# An antibody Fv against a Nostocales DUF2283 protein

The target is a DUF2283 domain-containing protein from Nostocales: MQGKLRFEYDSSDDILYINKRPPYPEQEPAEIDYGVLARLNPTTGEIENLEILFFSKRLSQHPLVELPLIADFHFSATA

The starting Fv, numbered sequentially along each chain: VH: QVQLQQSGAELVRPGTSVKMSCKAAGYTLTKDYLGWIKQRPGHGLEWIGDINIRWGGTNYNEKFKVKATLTADTSSVTAYMQLSSLTSEDSAIYYCTRSRYFKAEYWGQGTLVTVSA VL: DIVMTQSPSSLAMSVGQKVTLSCKSSQSFEFPEFGESLMAWYQQKPGQSPKMLVYFAENRFSGVPDRFIGSGSGTDFTLTISSVQAEDLADYFCQQRHYYMITFGAGTKLELK

Backbone model:
Amino acid sequence: MQGKLRFEYDSSDDILYINKRPPYPEQEPAEIDYGVLARLNPTTGEIENLEILFFSKRLSQHPLVELPLIADFHFSATA
Amino acid sequence: QVQLQQSGAELVRPGTSVKMSCKAAGYTLTKDYLGWIKQRPGHGLEWIGDINIRWGGTNYNEKFKVKATLTADTSSVTAYMQLSSLTSEDSAIYYCTRSRYFKAEYWGQGTLVTVSA
Amino acid sequence: DIVMTQSPSSLAMSVGQKVTLSCKSSQSFEFPEFGESLMAWYQQKPGQSPKMLVYFAENRFSGVPDRFIGSGSGTDFTLTISSVQAEDLADYFCQQRHYYMITFGAGTKLELK
Repeated sequence: MQGKLRFEYDSSDDILYINKRPPYPEQEPAEIDYGVLARLNPTTGEIENLEILFFSKRLSQHPLVELPLIADFHFSATA
Repeated sequence: QVQLQQSGAELVRPGTSVKMSCKAAGYTLTKDYLGWIKQRPGHGLEWIGDINIRWGGTNYNEKFKVKATLTADTSSVTAYMQLSSLTSEDSAIYYCTRSRYFKAEYWGQGTLVTVSA
Repeated sequence: DIVMTQSPSSLAMSVGQKVTLSCKSSQSFEFPEFGESLMAWYQQKPGQSPKMLVYFAENRFSGVPDRFIGSGSGTDFTLTISSVQAEDLADYFCQQRHYYMITFGAGTKLELK
């Protein structure tokens, strides 16, 4: 749950979900690029969730998906 | 197969609110968005917005952001739309759809709303 | 906003004839990574809800007869019914998506003689 980056693919709609935490209604939605939807923490403005539309279609030209964002990766804390 | 059952027709007065429902009868509706579309007699179709029925997140057409409020009840797999401050322009058939972003694959039977003095 | 203009507004045809319905957009909405357009066609028979026929401009939805053929790119799209059947009496709507903006054409009414 917390502390793990979760990837989930919906093959019926061709959407890749990337979640830092479970999504919730209070988040601010934003389409940060064509077919790239983010949900932002309403207090900090940080990206907590991504939905990448047409994920497999994007790969049809070459095996590369680029997103207009920068991220720092950290191992999850285990207590 | 997904089936969408919408609530019955509404006859309401201007200035009031109305709330309609759309119940999904689908055993595979785990990540589904339910969308809402307005059809006025003699007019085209207008997309209102959608809601994720699992966790309640919404996306709105800016034109309807004040007029419409979308909510959901995950346990009953039911989406709701409330229309506020009703005028004659809100008289229409309102469809719920199983859709996200682009494809309205399945449609409910529609809810007729009539706003009259 | 992208405006979708459908033509003709209505059309009367005999069973077995070929029908071509047009949908033109005010601007291109191609997906840059793979050049396809988020374009769908819907059929609405009298007294019924719309039903999806085509998505991504050319792909038939499950259960849609082979006589329904979507095509087009850029700003010009067509739905062809290769041999019209009696049950094809309906209104036909095109639809696009570009970011959060989803718009429909005004429709084409197909009537049978």

Every structure and effect described here comes from computational prediction, not from measurement.

## CDR-L1 and CDR-H2

The first step swaps VL phenylalanine 31 to leucine, and the design ranks far lower. In CDR-L1, the phenylalanine lies against the target's Tyr34, Gly35, Phe54 and Arg58, whereas leucine reaches only the two aromatics. VL Phe29 also loses its backbone hydrogen bond to target Tyr34, and VL Glu33 its salt bridge to target Arg58. The broad ring probably helps seat the whole loop. The starting design remains the baseline.

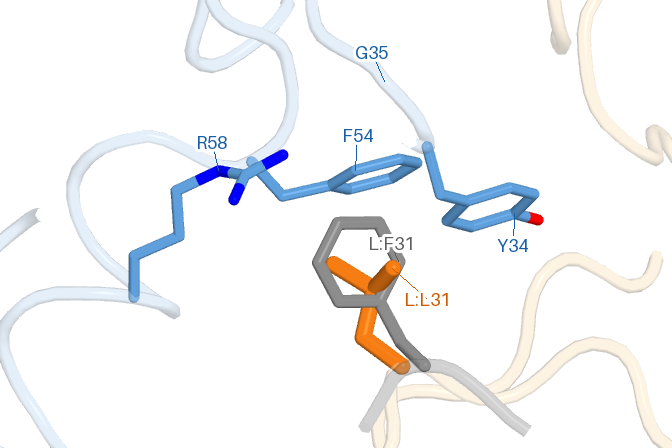
VL phenylalanine 31 to leucine, with the old side chain in gray, the new one in orange, and target Tyr34, Gly35, Phe54 and Arg58 in blue. Each close-up shows one of several predicted models, with close polar atoms joined by dashes; the text counts only contacts that most of the models share.

In CDR-H2, VH threonine 58 to valine ranks lower. Threonine only grazes the target's Pro29 and Arg39, and valine keeps just the faint touch on Pro29, while VH Trp55 slips off target Pro25. Trading a hydroxyl for a methyl adds no reach, which may be why nothing offsets that loss.

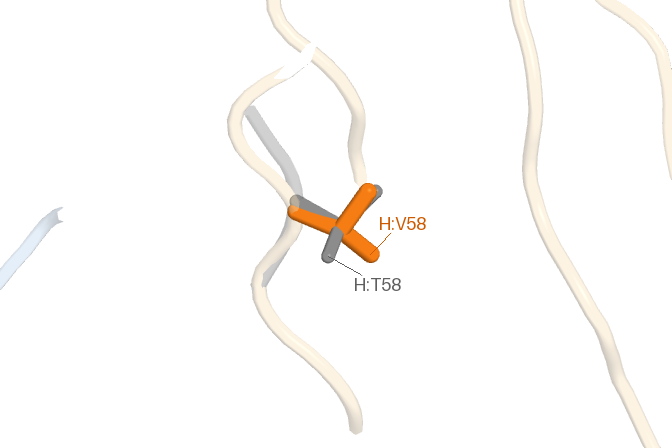
VH threonine 58 to valine, with the old binder laid onto the new pose and no target residue near enough to draw.

At the same position, VH threonine 58 to tyrosine ranks higher. The tyrosine packs against target Pro29 and makes a backbone hydrogen bond with Arg39, and VH Tyr33 gains its own hydrogen bond to that arginine. Aromatic rings sit well on proline, and this one seems to span a gap that threonine and valine cannot. Although VH Lys31 loses its salt bridge to target Glu8 and VL Phe31 leaves target Gly35, this design becomes the baseline.

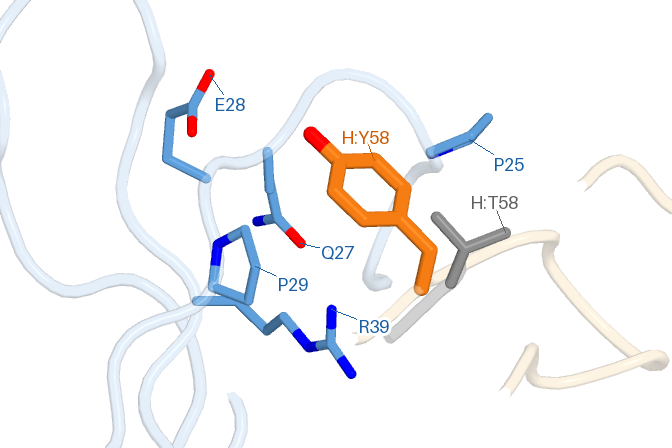
VH threonine 58 to tyrosine, with target Pro25, Gln27, Glu28, Pro29 and Arg39.

## CDR-L3 and the loops around it

Swapping VL tyrosine 99 to proline is computed to be strongly unfavorable. This CDR-L3 tyrosine rests on the target's Tyr34; proline meets Glu31 and Gly35 instead. VL Tyr100 gains contacts with target Leu37, but VH Tyr58 comes off target Pro29 and VH Tyr101 off target Glu31. Losing the aromatic contact while constraining the backbone appears to shift the fit of both chains.

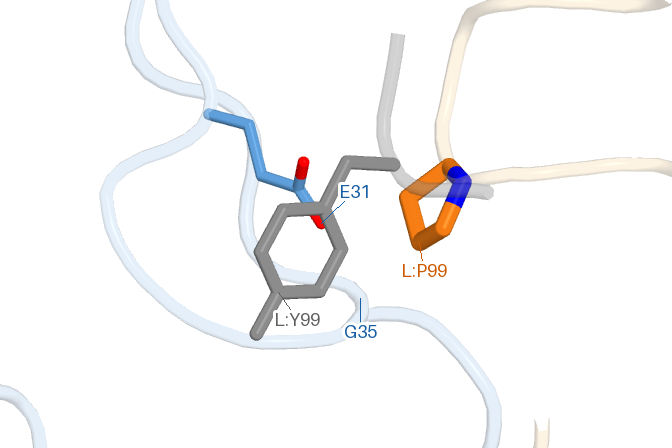
VL tyrosine 99 to proline, with the old binder laid onto the new pose, beside target Glu31 and Gly35.

Back in CDR-H2, VH glycine 57 to alanine ranks below the baseline. Glycine just brushes the target's Pro25 and Arg39. Alanine packs on Arg39, but VH Trp55 then loses that residue along with target Tyr24 and Pro25. Even one methyl seems to crowd the tryptophan out of place.

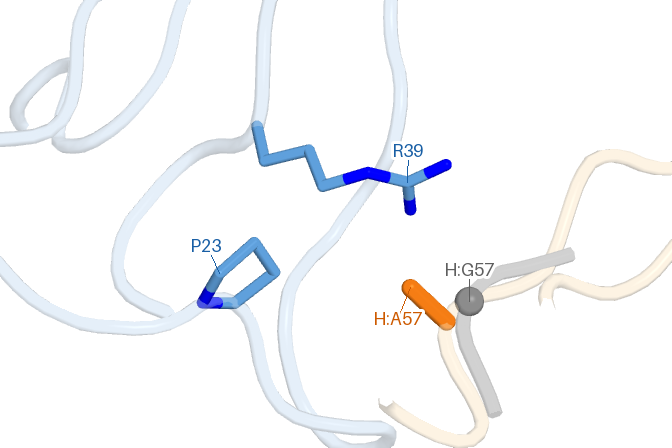
VH glycine 57 to alanine, near target Pro23 and Arg39.

VL glutamate 33 to aspartate, in CDR-L1, ranks much lower. Glutamate lies along the target's Arg58 and forms a salt bridge with it. Aspartate has the same charge but is one methylene shorter, and it only skims Arg58 and Gln61. VH Tyr101 also loses its hold on target Glu31 and Gly35. The acid evidently needs its full length to reach the arginine.

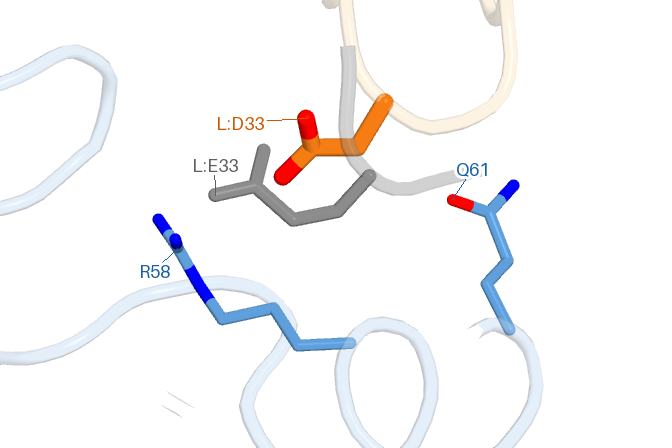
VL glutamate 33 to aspartate, with target Arg58 and Gln61.

## The target's Pro23–Pro25 loop and its surroundings

Changing VH tryptophan 55 to tyrosine is computed to be highly unfavorable. The CDR-H2 indole covers the target's Pro23, Tyr24, Pro25 and Arg39. Tyrosine keeps Pro23 and Tyr24 and makes a backbone hydrogen bond with Arg39, but misses Pro25. Meanwhile VH Tyr33 and VH Tyr58 both lose their hydrogen bonds to that arginine. A single ring looks too small for this patch.

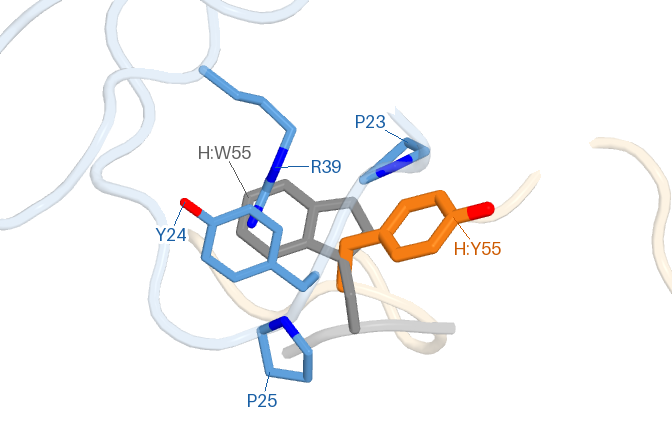
VH tryptophan 55 to tyrosine, with the old binder laid onto the new pose, against target Pro23, Tyr24, Pro25 and Arg39.

With VH tryptophan 55 to valine, the design also ranks far lower. Valine touches the target's Tyr24, Pro25 and Arg39 but not Pro23, and the bond between VH Tyr58 and target Arg39 goes. Across the interface, VL Phe29 and VL His98 lose contacts with target Tyr34. Being hydrophobic is apparently not enough without the indole's breadth.

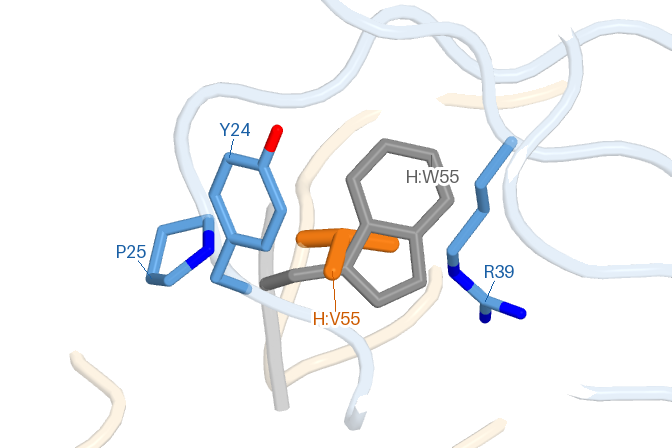
VH tryptophan 55 to valine, with the old binder laid onto the new pose, beside target Tyr24, Pro25 and Arg39.

The next step, VH lysine 31 to leucine in CDR-H1, ranks lower. In the baseline the lysine forms a salt bridge with the target's Asp10, while leucine finds no lasting partner. VH Asp32 now sits near that same acid, and VH Arg100 trades target Glu51 for Asp13. This acidic edge likely favors a positive charge.

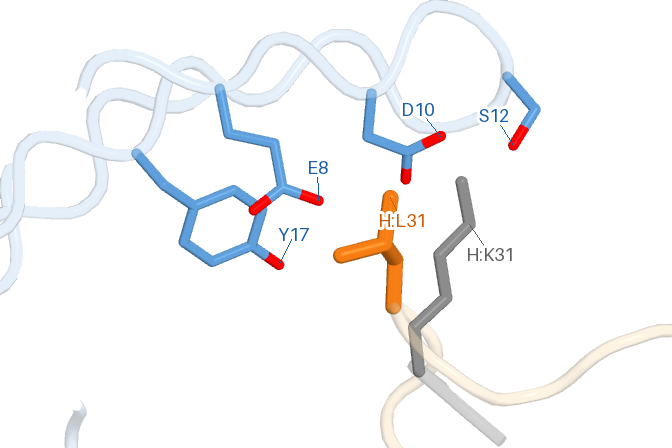
VH lysine 31 to leucine, near target Glu8, Asp10, Ser12 and Tyr17.

In CDR-L1, VL phenylalanine 29 to tyrosine proves very unfavorable in the calculation. The phenylalanine's contact is a backbone hydrogen bond with target Tyr34, and tyrosine makes no stable contact at all. VH Tyr101 also loses bonds to target Glu31 and Gly35. The added hydroxyl may disturb how the loop sits, though the contacts do not show how.

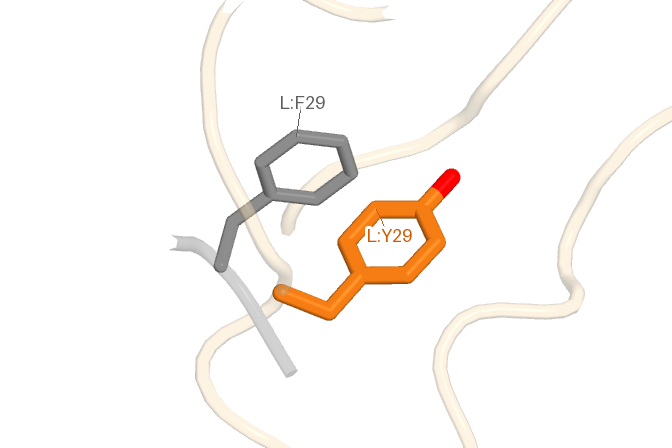
VL phenylalanine 29 to tyrosine, with no target residue close enough to draw.

VH glycine 57 to tyrosine ranks far below the baseline. Where glycine sits lightly beside the target's Pro25 and Arg39, the tyrosine variant yields no reliable pose, so its contacts cannot be read. Together with alanine, it suggests that this spot has little room for a side chain or needs glycine's backbone freedom.

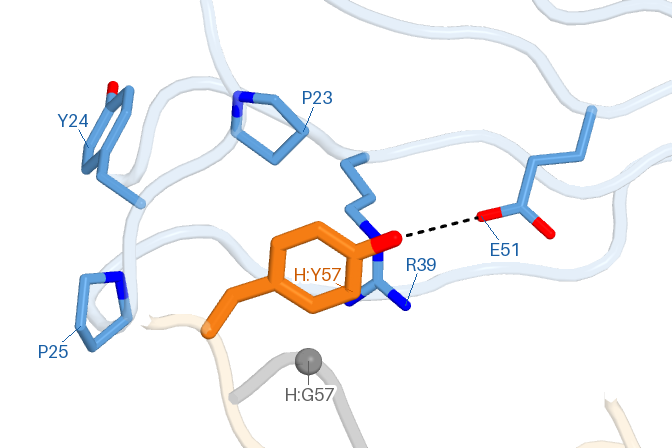
VH glycine 57 to tyrosine, with target Pro23, Tyr24, Pro25, Arg39 and Glu51.

Taking VH tryptophan 55 to aspartate ranks much lower too. Of the tryptophan's partners on the target, only Pro23 remains, and no salt bridge forms with Arg39. New contacts from VH Lys31 to target Glu8 and Tyr17 do not compensate. Tyrosine, valine and aspartate each cover only part of the patch, which points to the large flat surface as what matters.

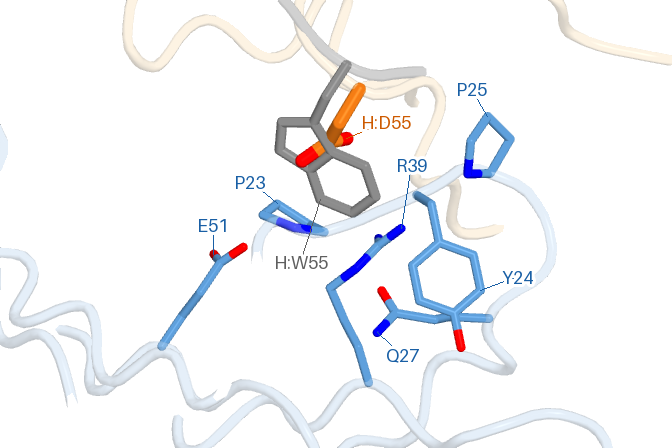
VH tryptophan 55 to aspartate, with target Pro23, Tyr24, Pro25, Gln27, Arg39 and Glu51.

## CDR-L2 and CDR-H3

VL phenylalanine 56 to asparagine leaves the ranking about the same. The CDR-L2 ring touches the target's Phe54 and Lys57, and asparagine keeps Phe54 alone. Elsewhere, VH Lys103 gains a salt bridge to target Asp13, while VH Tyr101 lets go of target Glu31. The ring seems dispensable here, but the swap is not carried forward.

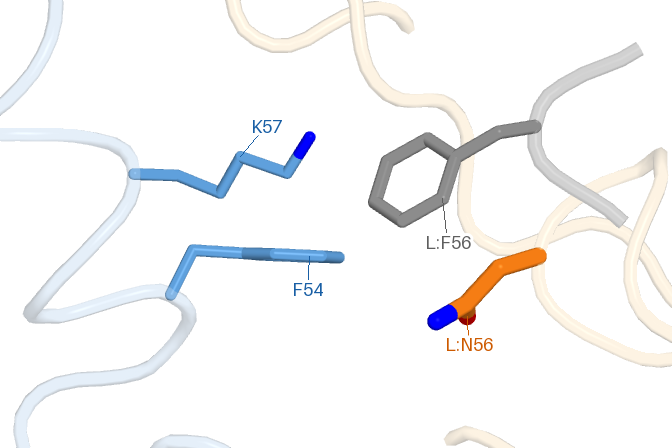
VL phenylalanine 56 to asparagine, beside target Phe54 and Lys57.

In CDR-H3, VH tyrosine 101 to arginine is computed to be favorable. The tyrosine packs on the target's Glu31, Tyr34, Gly35, Leu53 and Phe54, with hydrogen bonds to Glu31 and the Gly35 backbone. Arginine goes elsewhere: it lies against target Asp13 and Ile15, forms a salt bridge with Asp13 and hydrogen-bonds to its backbone. VH Arg100 moves from target Glu51 and Ile15 to Asp13 as well, and VL Tyr99 gains a bond to the target's Tyr34 backbone.

Well-placed charge on this acidic loop seems to outweigh the tyrosine's wider footprint. The arginine joins VH Tyr58 in the new baseline.

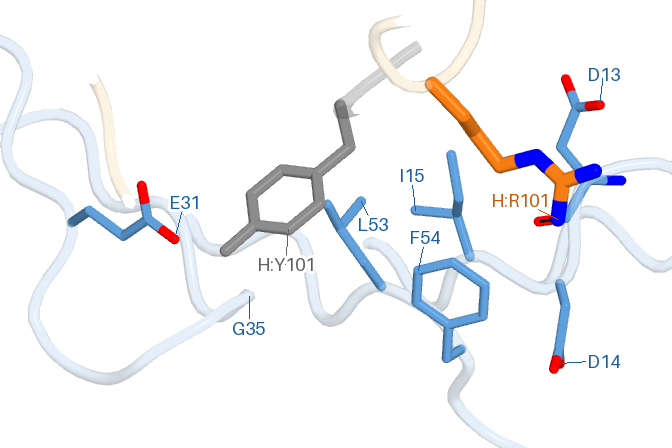
VH tyrosine 101 to arginine, with target Asp13, Asp14, Ile15, Glu31, Gly35, Leu53 and Phe54.

Against that baseline, VL phenylalanine 56 to proline ranks far lower. The contact with target Phe54 disappears, VH Arg101 loses its bond to the target's Asp13 backbone and picks up Leu37 and Glu51, and VH Tyr58 releases target Pro29 and Arg39. Since asparagine is tolerated in the earlier baseline, the likely trouble is proline's constrained backbone or the lost touch on Phe54, more than the missing aromatic ring.

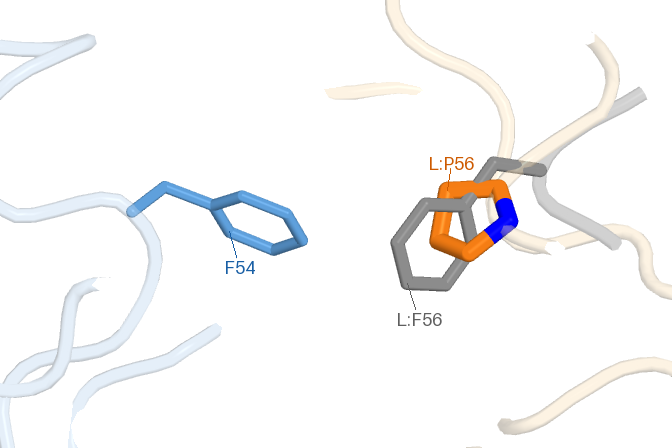
VL phenylalanine 56 to proline, next to target Phe54.

## CDR-L3 and CDR-L1, from the target's Glu31 to Gln61

The swap of VL tyrosine 99 to tryptophan is computed to be strongly unfavorable. By now the tyrosine packs on the target's Glu31, Asp33 and Tyr34 and hydrogen-bonds to the Tyr34 backbone. Tryptophan gives no dependable pose to compare. With proline also ranking far lower, the site appears to suit tyrosine's particular size and polarity.

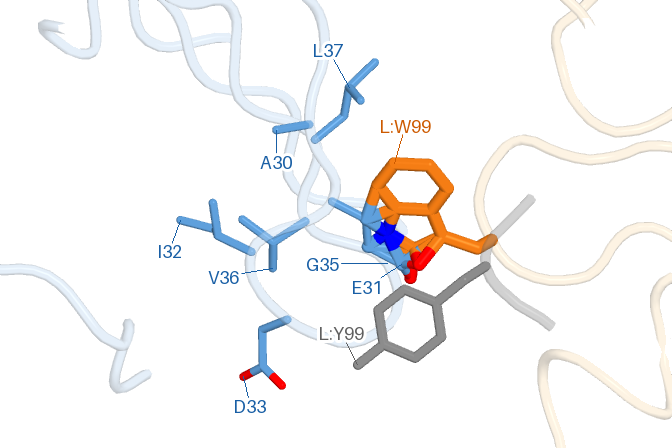
VL tyrosine 99 to tryptophan, with target Ala30, Glu31, Ile32, Asp33, Gly35, Val36 and Leu37.

Next door, VL tyrosine 100 to serine ranks lower. The tyrosine makes only glancing contact with the target's Glu31 and Leu37, whereas serine hydrogen-bonds to Glu31, including through the backbone. The contacts do not explain this result; perhaps the ring supports the binder's own loops.

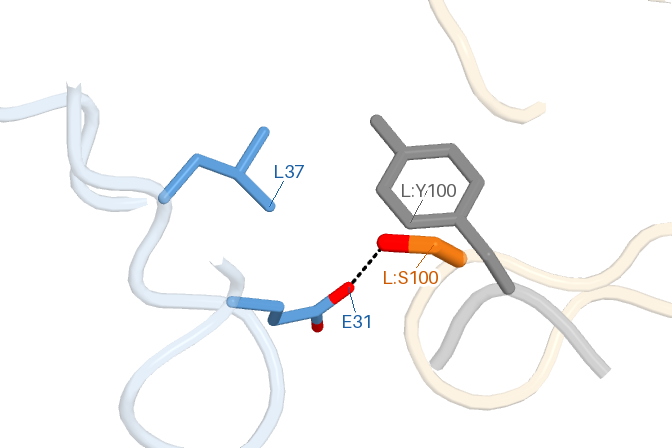
VL tyrosine 100 to serine, with target Glu31 and Leu37.

In CDR-L1, VL phenylalanine 34 to leucine ranks much lower. The ring lies across the target's Phe54 and the helical residues Lys57, Arg58 and Gln61. Leucine misses Arg58, and VL Glu33 loses its salt bridge to that arginine, gaining a backbone hydrogen bond with target Gln61 instead. As at VL position 31, the ring probably helps hold the charge pair together.

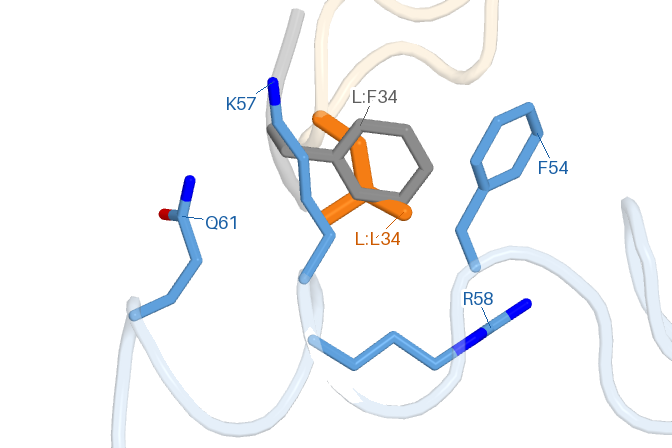
VL phenylalanine 34 to leucine, with target Phe54, Lys57, Arg58 and Gln61.

## The whole interface

The best design carries VH threonine 58 to tyrosine and VH tyrosine 101 to arginine. It ranks far higher than the start, and its interface is predicted with confidence.

Its sequence is: VH: QVQLQQSGAELVRPGTSVKMSCKAAGYTLTKDYLGWIKQRPGHGLEWIGDINIRWGGYNYNEKFKVKATLTADTSSVTAYMQLSSLTSEDSAIYYCTRSRRFKAEYWGQGTLVTVSA VL: DIVMTQSPSSLAMSVGQKVTLSCKSSQSFEFPEFGESLMAWYQQKPGQSPKMLVYFAENRFSGVPDRFIGSGSGTDFTLTISSVQAEDLADYFCQQRHYYMITFGAGTKLELK

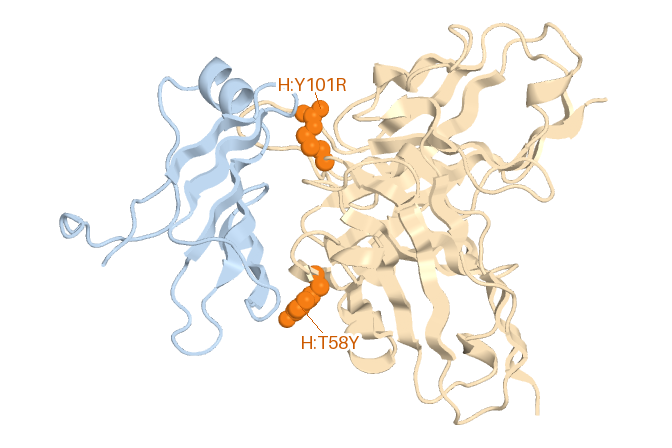
The final complex, with the target in pale blue, the binder in pale orange, and the side chains that differ from the start as orange spheres.

The predictions favor aromatic side chains of the right size on two parts of this target. On one, VH Trp55 covers the target's Pro23–Pro25 loop and Arg39, with VH Tyr58 reaching target Pro29 and VH Gly57 left bare between them. On the other, VL Phe31, Phe34 and Tyr99 cover the surface running from target Tyr34 through Phe54 to the helix. VL Phe29 and Tyr100 are best kept too, for less obvious reasons, while VL position 56 can do without its ring.

Charge is favored where it reaches a partner: VH Lys31 and Arg101, alongside VH Arg100, at the target's acidic Asp10–Asp13 stretch, and a full-length glutamate at VL position 33 for target Arg58. The swaps to avoid are those that shrink the main aromatic anchors, shorten that glutamate, remove the charge of VH Lys31, add bulk at VH position 57 or VL position 99, or put proline at VL position 56 or 99.